The target is a glyoxalase-like domain-containing protein.

Target sequence: MASRASNFCIDAHDPYAQTMWWAKVLEDFTVDETWEMKPEDDECGLVGPDDRFLLFLRVPEPKTVKNRMHLCLRPTDRSRDEEIERILALGATQVNDLRNGERGWMVLADPEGNEFCVLTPYRPGGDPDDGQDG

Starting minibinder: STAAERRSAKFKEILKKLIKKMKKHLPGMDKAEKAFEKYKGLGLSEIKDKMIKEMAKIFSKLDPTDPATKYFKKKFRHLTLFFDNR

A model of the two together, with the target as the first chain:
């Protein structure tokens, strides 16, 4: 037996703003209203599957270099390109366009510059055979 | 106040409100309220440990298939995990 991954933690200059932004992006990580998060809180987060959290923890430093870890997202209810447009409209920025027709992915950044990927859509029972960014 | 004191106060505030919600939907929550009042002067780790033990006893007497029981057990578990010793 070994360790179970419990939480994903992202350092943030503004944990509250980052939490509320990612709540708009993600379907499977949601705000728990009973936590009564406030803009001044040093720790905020979203509840995900299997008692796992996506946590945002206040740090004073801004991001200055590329992250060594990032999330990979698959749209659940629209095409990859439609989801990219939706997330850009929420305030993401484009970092690197690695699409090739129906294959490939887009690298975006959240409002604090954390990179993440938008892949081809989630398909129950199997994933597409198009490279992954992990 | 220190960051540790603020974190402790936030846990206690949220837990008190959660117990009030549980009282509206579940039997036996007077015991949870009494335990909270007894332990509210303790530090975060101590009140958390005490309340985990008290809530486990109270939940064990409820119907585990009742949706309200499942919902509030989950909310309490998530609260204690969010305020874990990170």
């Amino acid at each position: 037996m070994a360790s179970r991954a419990s939480n994903f933690c992202i350092d943030a200059h503004d944990p509250y703003a980052q939490t509320m932004w990612w709540a708009k992006v993600l379907e499977d990580f949601t705000v728990d209203e009973t936590w009564e998060m406030k803009p001044e809180d040093d720790e905020c987060g979203l509840v995900g599957p299997d008692d796992r959290f996506l946590l945002f923890l206040r740090v004073p430093e801004p991001k200055t270099v590329k992250n060594r870890m990032h999330l990979c997202l698959r749209p659940t209810d629209r095409s990859r390109d439609e989801e990219i447009e939706r997330i850009l409209a929420l305030g993401a920025t484009q970092v690197n366009d690695l699409r090739n027709g129906e294959r490939g992915w887009m690298v975006l950044a959240d409002p604090e510059g954390n990179e993440f990927c938008v892949l081809t859509p989630y398909r129950p029972g199997g994933d597409p055979d198009d490279g992954q960014d992990g | 106040s220190t960051a540790a004191e603020r974190r402790s106060a936030k846990f206690k505030e949220i837990l008190k409100k959660l117990i009030k919600k549980m009282k509206k939907h579940l039997p036996g929550m007077d015991k949870a309220e009494k335990a909270f009042e007894k332990y509210k002067g303790l530090g975060l780790s101590e009140i958390k440990d005490k309340m985990i033990k008290e809530m486990a006893k109270i939940f064990s007497k409820l119907d585990p298939t009742d949706p309200a029981t499942k919902y509030f057990k989950k909310k309490f578990r998530h609260l204690t995990l969010f305020f874990d010793n990170r």

Nothing here was measured in a laboratory: structures and binding effects alike are computed predictions.

The first variant makes the binder mutations Lys10→Arg + Phe82→Asp. In the starting design, our initial baseline, Lys10 on helix 1 forms a salt bridge with target Asp41 and hydrogen-bonds to the backbone of target Glu36. Phe82, on helix 4, nestles among target Trp35, Cys44, Phe53 and Leu55. The pair is predicted to be very harmful and is dropped. No reliable bound arrangement emerges, possibly because burying a carboxylate among hydrophobic residues is costly.

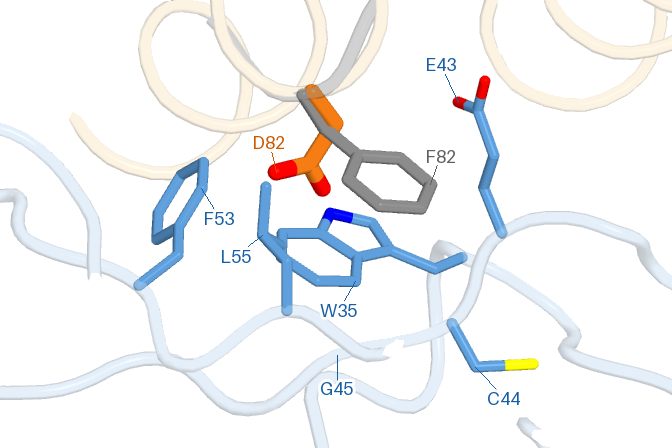
Phe82→Asp overlaid on the baseline pose, with the old side chain gray, the new one orange, and target residues including Trp35, Phe53 and Leu55 blue. In every panel, a dashed line is a polar contact in that particular model; only those that persist from model to model count as bonds in the text.

Lys17→Arg + Phe82→His alters the same phenylalanine and a helix 1 lysine that pairs with target Glu36. This variant is predicted to bind worse and is set aside. Arg17 keeps the salt bridge but approaches the target's positive Lys38, while His82 touches only target Trp35. Either repulsion or reduced packing could be responsible.

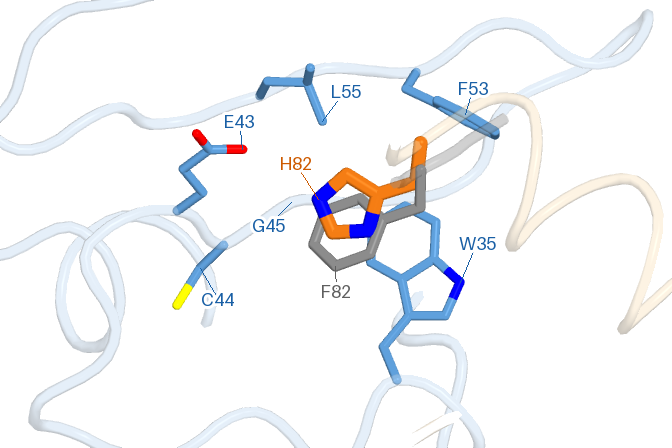
Phe82→His, with target Trp35, Cys44, Phe53 and Leu55.

Ala3→Arg changes a helix 1 residue that has no lasting contact with the target. The mutation is predicted to be helpful and enters the baseline. Arg3 lies against target Asp42, forms a salt bridge with Glu43 and hydrogen-bonds to the Arg58 backbone. Its length probably brings positive charge to an acidic patch that alanine cannot reach.

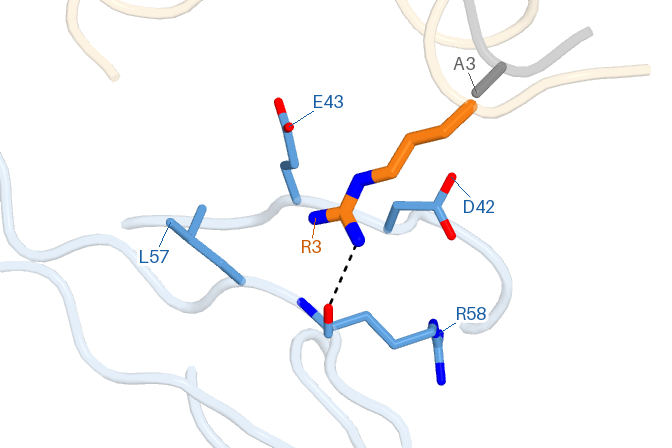
Ala3→Arg, with target Asp42, Glu43 and Arg58.

In Lys17→His + His78→Arg, the outgoing lysine pairs with target Glu36, while His78, on helix 4, hydrogen-bonds to target Asp51 and rests on Phe53. Binding is predicted to be better, so both mutations are carried forward. His17 touches and hydrogen-bonds to target Glu36, Arg78 bridges target Asp32 and Asp51 while lying against Val47, and binder Leu18 now meets target Thr34. Charge pairing at position 78 plausibly helps, though the pair must share the credit.

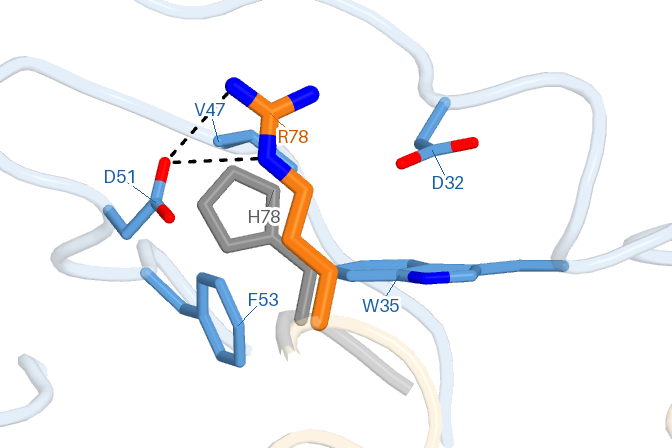
His78→Arg, with target Asp32, Val47 and Asp51.

Arg78→Val puts a short hydrophobic side chain in place of that bridge between aspartates. It is predicted to bind far worse, and arginine stays. Val78 contacts target Trp35 and Phe53, but its predecessor's salt bridges vanish, and binder Arg7, Ile14 and Leu18 lose some packing. Hydrophobic contact apparently cannot replace charge pairing here.

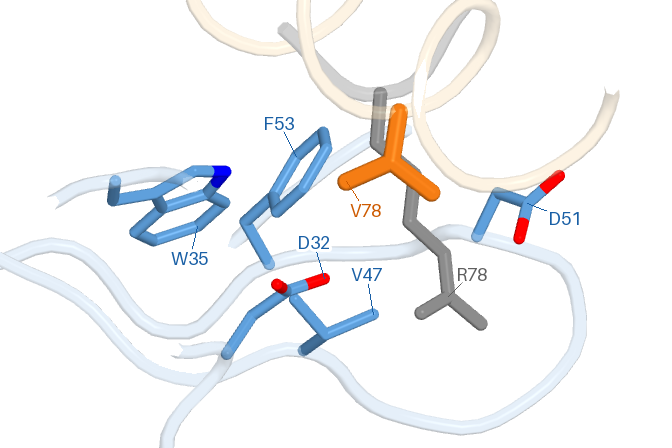
Arg78→Val, with target Asp32, Trp35, Asp51 and Phe53.

Arg3→Tyr + Arg78→Met replaces the arginines that pair with target Glu43 and with target Asp32 and Asp51, respectively. The combination is predicted to be very harmful and is discarded. Tyr3 hydrogen-bonds to target Glu43, and Met78 lies against target Val47, Asp51 and Phe53. Both still reach the surface, which suggests that the missing charges matter.

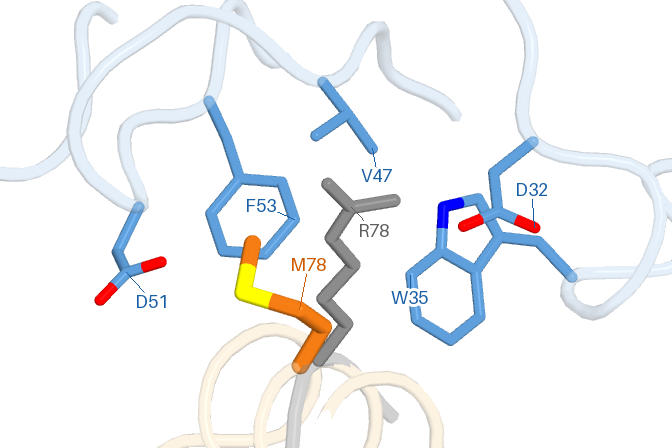
Arg78→Met, with target Val47, Asp51 and Phe53.

Arg6→Ile + Phe82→Asp changes a helix 1 arginine paired with target Asp42, along with the ring seated against target Trp35, Glu43, Cys44 and Leu55. Predicted binding is far worse, and the baseline stands. No dependable complex is found. Asp82 is again a suspect, although its effect cannot be separated from losing Arg6.

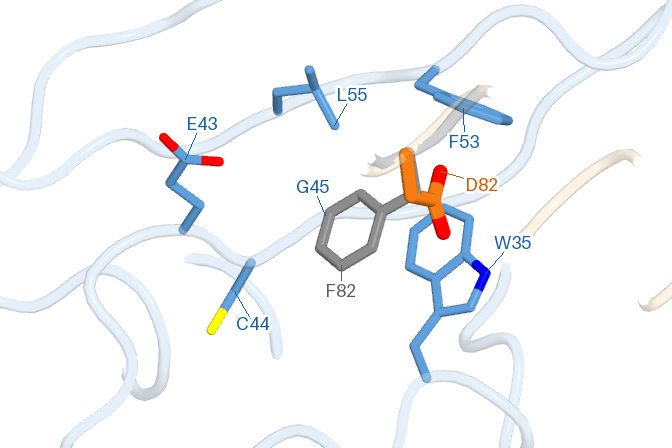
Phe82→Asp overlaid on the baseline pose, with target Trp35, Glu43, Cys44 and Leu55.

Next comes Arg7→Lys + Leu79→Glu. Arg7, on helix 1, forms a salt bridge with target Glu43, while Leu79, on helix 4, only grazes target Trp35. The variant is predicted to bind far worse and is rejected. Its placement is too uncertain to read contacts from. Lysine preserves the charge, so the likelier cause is glutamate, which may disturb the binder's fold or repel the acidic target.

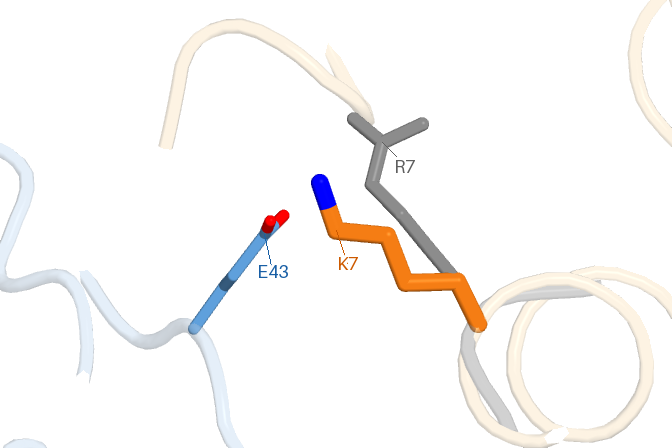
Arg7→Lys overlaid on the baseline pose, with target Glu43.

Ile14→Leu reshapes a helix 1 side chain lying against target Thr34, Trp35 and Glu36. It is predicted to be harmless but brings no clear gain, so isoleucine remains. Leu14 still meets Trp35 and Glu36, and binder Lys75 picks up target Thr34 as binder Leu18 lets go. The site seems tolerant of similar aliphatic shapes.

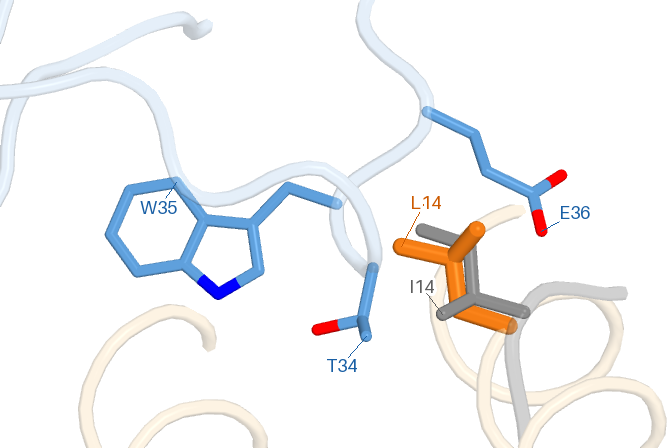
Ile14→Leu, with target Thr34, Trp35 and Glu36.

Arg78→Phe + Arg86→Phe replaces the aspartate-bridging arginine and the binder's terminal loop residue, which pairs with target Glu43 and touches Leu55. Together they are predicted to be very harmful, and neither is kept. Phe78 touches only target Val47, Phe86 meets target Glu43 and Leu57, and binder Asn85 gains a hydrogen bond to target Asn7. These contacts apparently cannot repay the lost salt bridges.

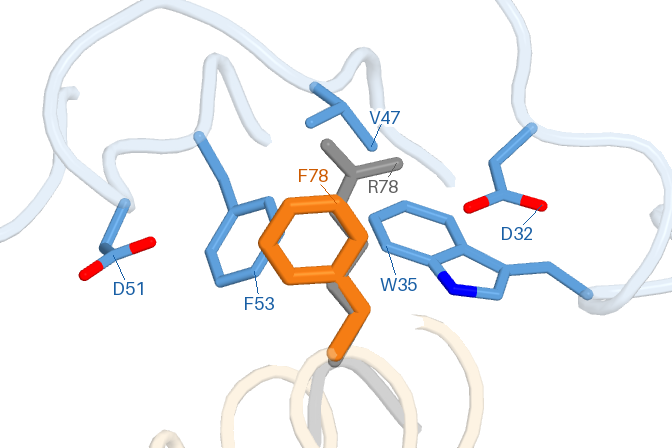
Arg78→Phe, with target Asp32, Val47 and Asp51.

Arg7→Gly removes a side chain that leans on target Glu43 and pairs with its charge. Predicted binding is about the same, and the baseline is unchanged. Gly7 makes no persistent target contact. The salt bridge may be redundant, since binder Arg3 and Arg86 engage the same glutamate.

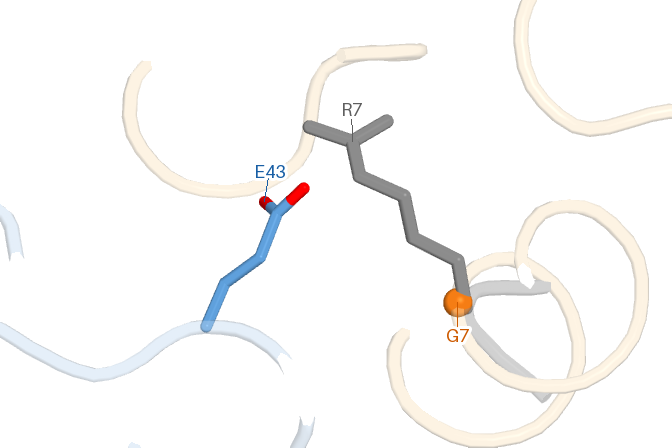
Arg7→Gly, with target Glu43.

Lys10→Arg + Leu81→Ile alters the lysine that holds target Asp41 and the Glu36 backbone, plus a helix 4 leucine resting on target Phe53. The pair is predicted to be harmless, with no real advantage, and is not adopted. Arg10 keeps the salt bridge and hydrogen-bonds to the backbones of target Trp35 and Glu43, while Ile81 stays on Phe53. Each probably does much the same job as its predecessor.

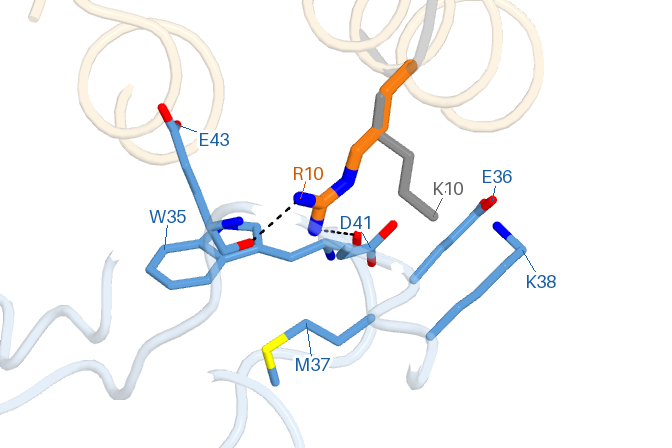
Lys10→Arg, with target Trp35, Glu36, Asp41 and Glu43.

Arg7→Leu + Ile14→Val revisits the arginine paired with target Glu43 and the isoleucine against target Thr34, Trp35 and Glu36. This variant is predicted to bind better and becomes the baseline. Leu7 merely brushes Glu43, and Val14 retains Trp35 and Glu36. Binder Lys75 takes over from Leu18 at target Thr34, and binder Arg86 reaches target Leu57. A subtle reseating may help, but the contacts do not clearly explain the gain.

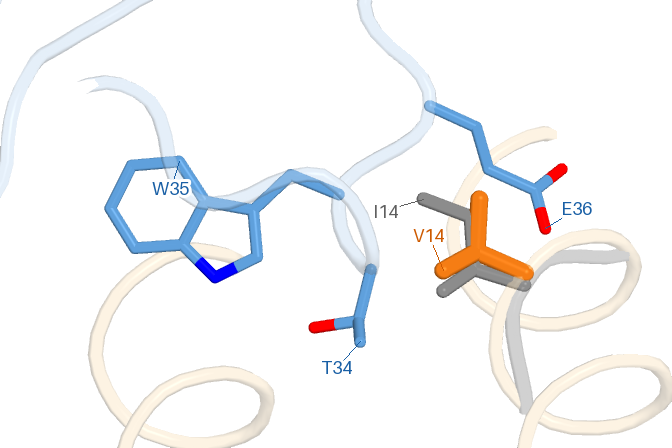
Ile14→Val, with target Thr34, Trp35 and Glu36.

Arg3→Lys + Arg6→Phe changes the arginines that together engage target Asp42, Glu43 and the Arg58 backbone. Predicted to be very harmful, it is left behind. No trustworthy binding mode appears. Lysine may be unable to reproduce arginine's reach and hydrogen bonding, and phenylalanine cannot form a salt bridge, so either could contribute.

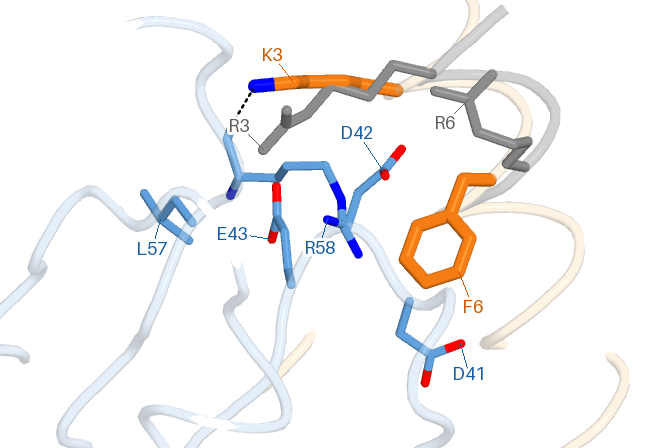
Arg3→Lys + Arg6→Phe, with target Asp42, Glu43 and Arg58.

Leu79→Phe enlarges a residue that, in the current baseline, sits against target Trp35. The variant is predicted to bind worse, so leucine stays. Phe79 only skims the tryptophan, although binder Lys21 gains a salt bridge with target Glu36. The rigid ring may fit this space poorly.

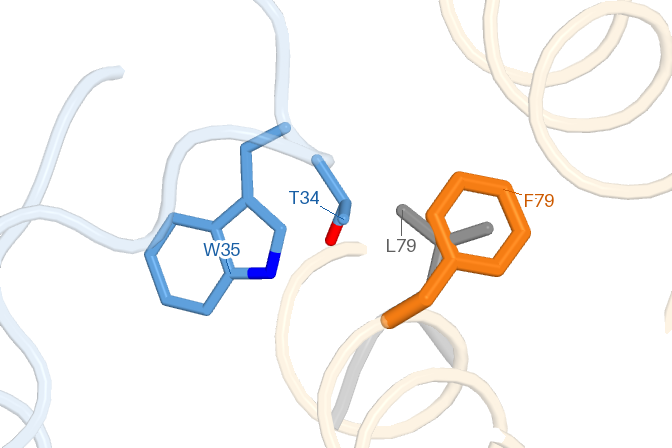
Leu79→Phe, with target Thr34 and Trp35.

Leu18→Glu places a charge at a helix 1 position that now lacks any consistent target contact. The prediction is much worse binding, and the mutation is dropped. Glu18 reaches target Thr34, while Lys75, on binder helix 4, loses its packing against target Asp32 and Thr34. A carboxylate may be unwelcome near this acidic surface, or leucine may support the binder's fold.

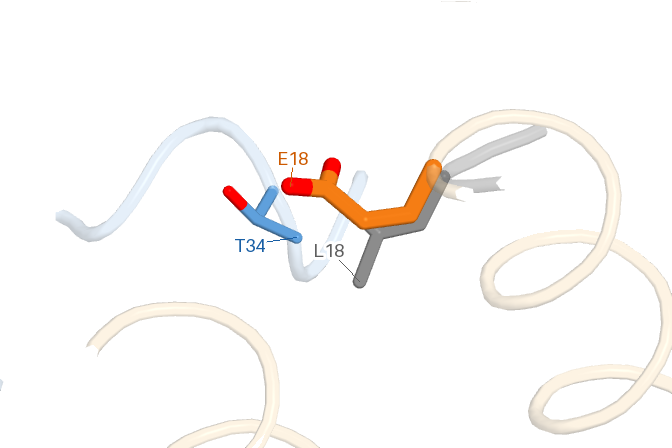
Leu18→Glu, with target Thr34.

Phe82→Ile exchanges the ring against target Trp35, Glu43, Cys44 and Leu55 for a branched aliphatic group. It is predicted to be harmful, and phenylalanine is retained. Ile82 touches only target Trp35 and Phe53, while binder Phe83 gains contact with that tryptophan and binder Val14 loses it. Hydrophobicity alone seems insufficient: the broad ring probably fills the site better.

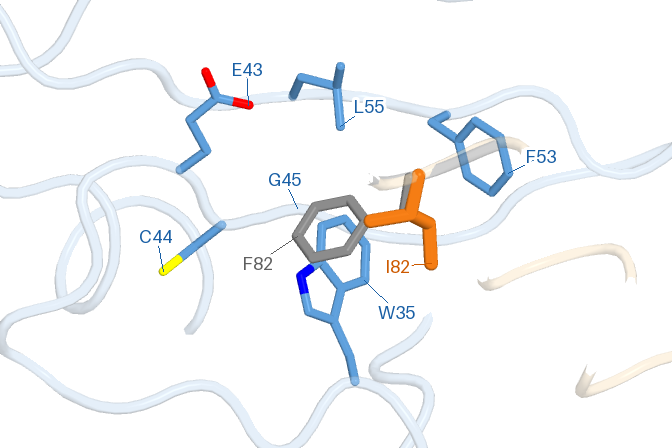
Phe82→Ile, with target Trp35, Cys44, Phe53 and Leu55.

The best design overall carries Ala3→Arg + Arg7→Leu + Ile14→Val + Lys17→His + His78→Arg. It is predicted to bind far better than the start, with a confidently modelled interface.

Final sequence: STRAERLSAKFKEVLKHLIKKMKKHLPGMDKAEKAFEKYKGLGLSEIKDKMIKEMAKIFSKLDPTDPATKYFKKKFRRLTLFFDNR

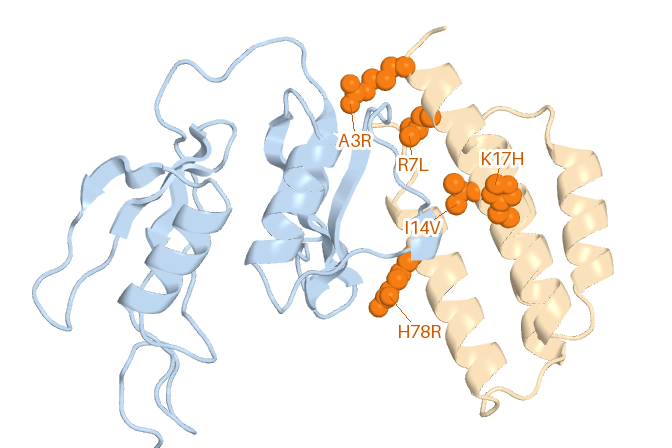
The final complex, with the target pale blue, the binder pale orange and side chains that differ from the start as orange spheres.

The predictions favor a binder that presents positive charges around a hydrophobic center, mainly from helices 1 and 4. The clearest cases are arginine at position 3, facing target Asp42 and Glu43, and arginine at 78, between target Asp32 and Asp51. Binder Arg6, Lys10, Lys75, Arg77 and Arg86 add salt bridges, though their individual worth is untested. His17 offers a hydrogen bond to target Glu36.

At the center, the favored binder residues are phenylalanine at 82 against target Trp35, Cys44 and Leu55, leucine at 79 and a compact aliphatic residue at 14 against Trp35, and leucine or isoleucine at 81 against Phe53. Position 7 needs no charge. The predictions argue against swapping Arg78 for a hydrophobic residue, shrinking Phe82, enlarging Leu79, or placing an acidic side chain at binder position 18 and, judging from paired mutations, at 79 or 82.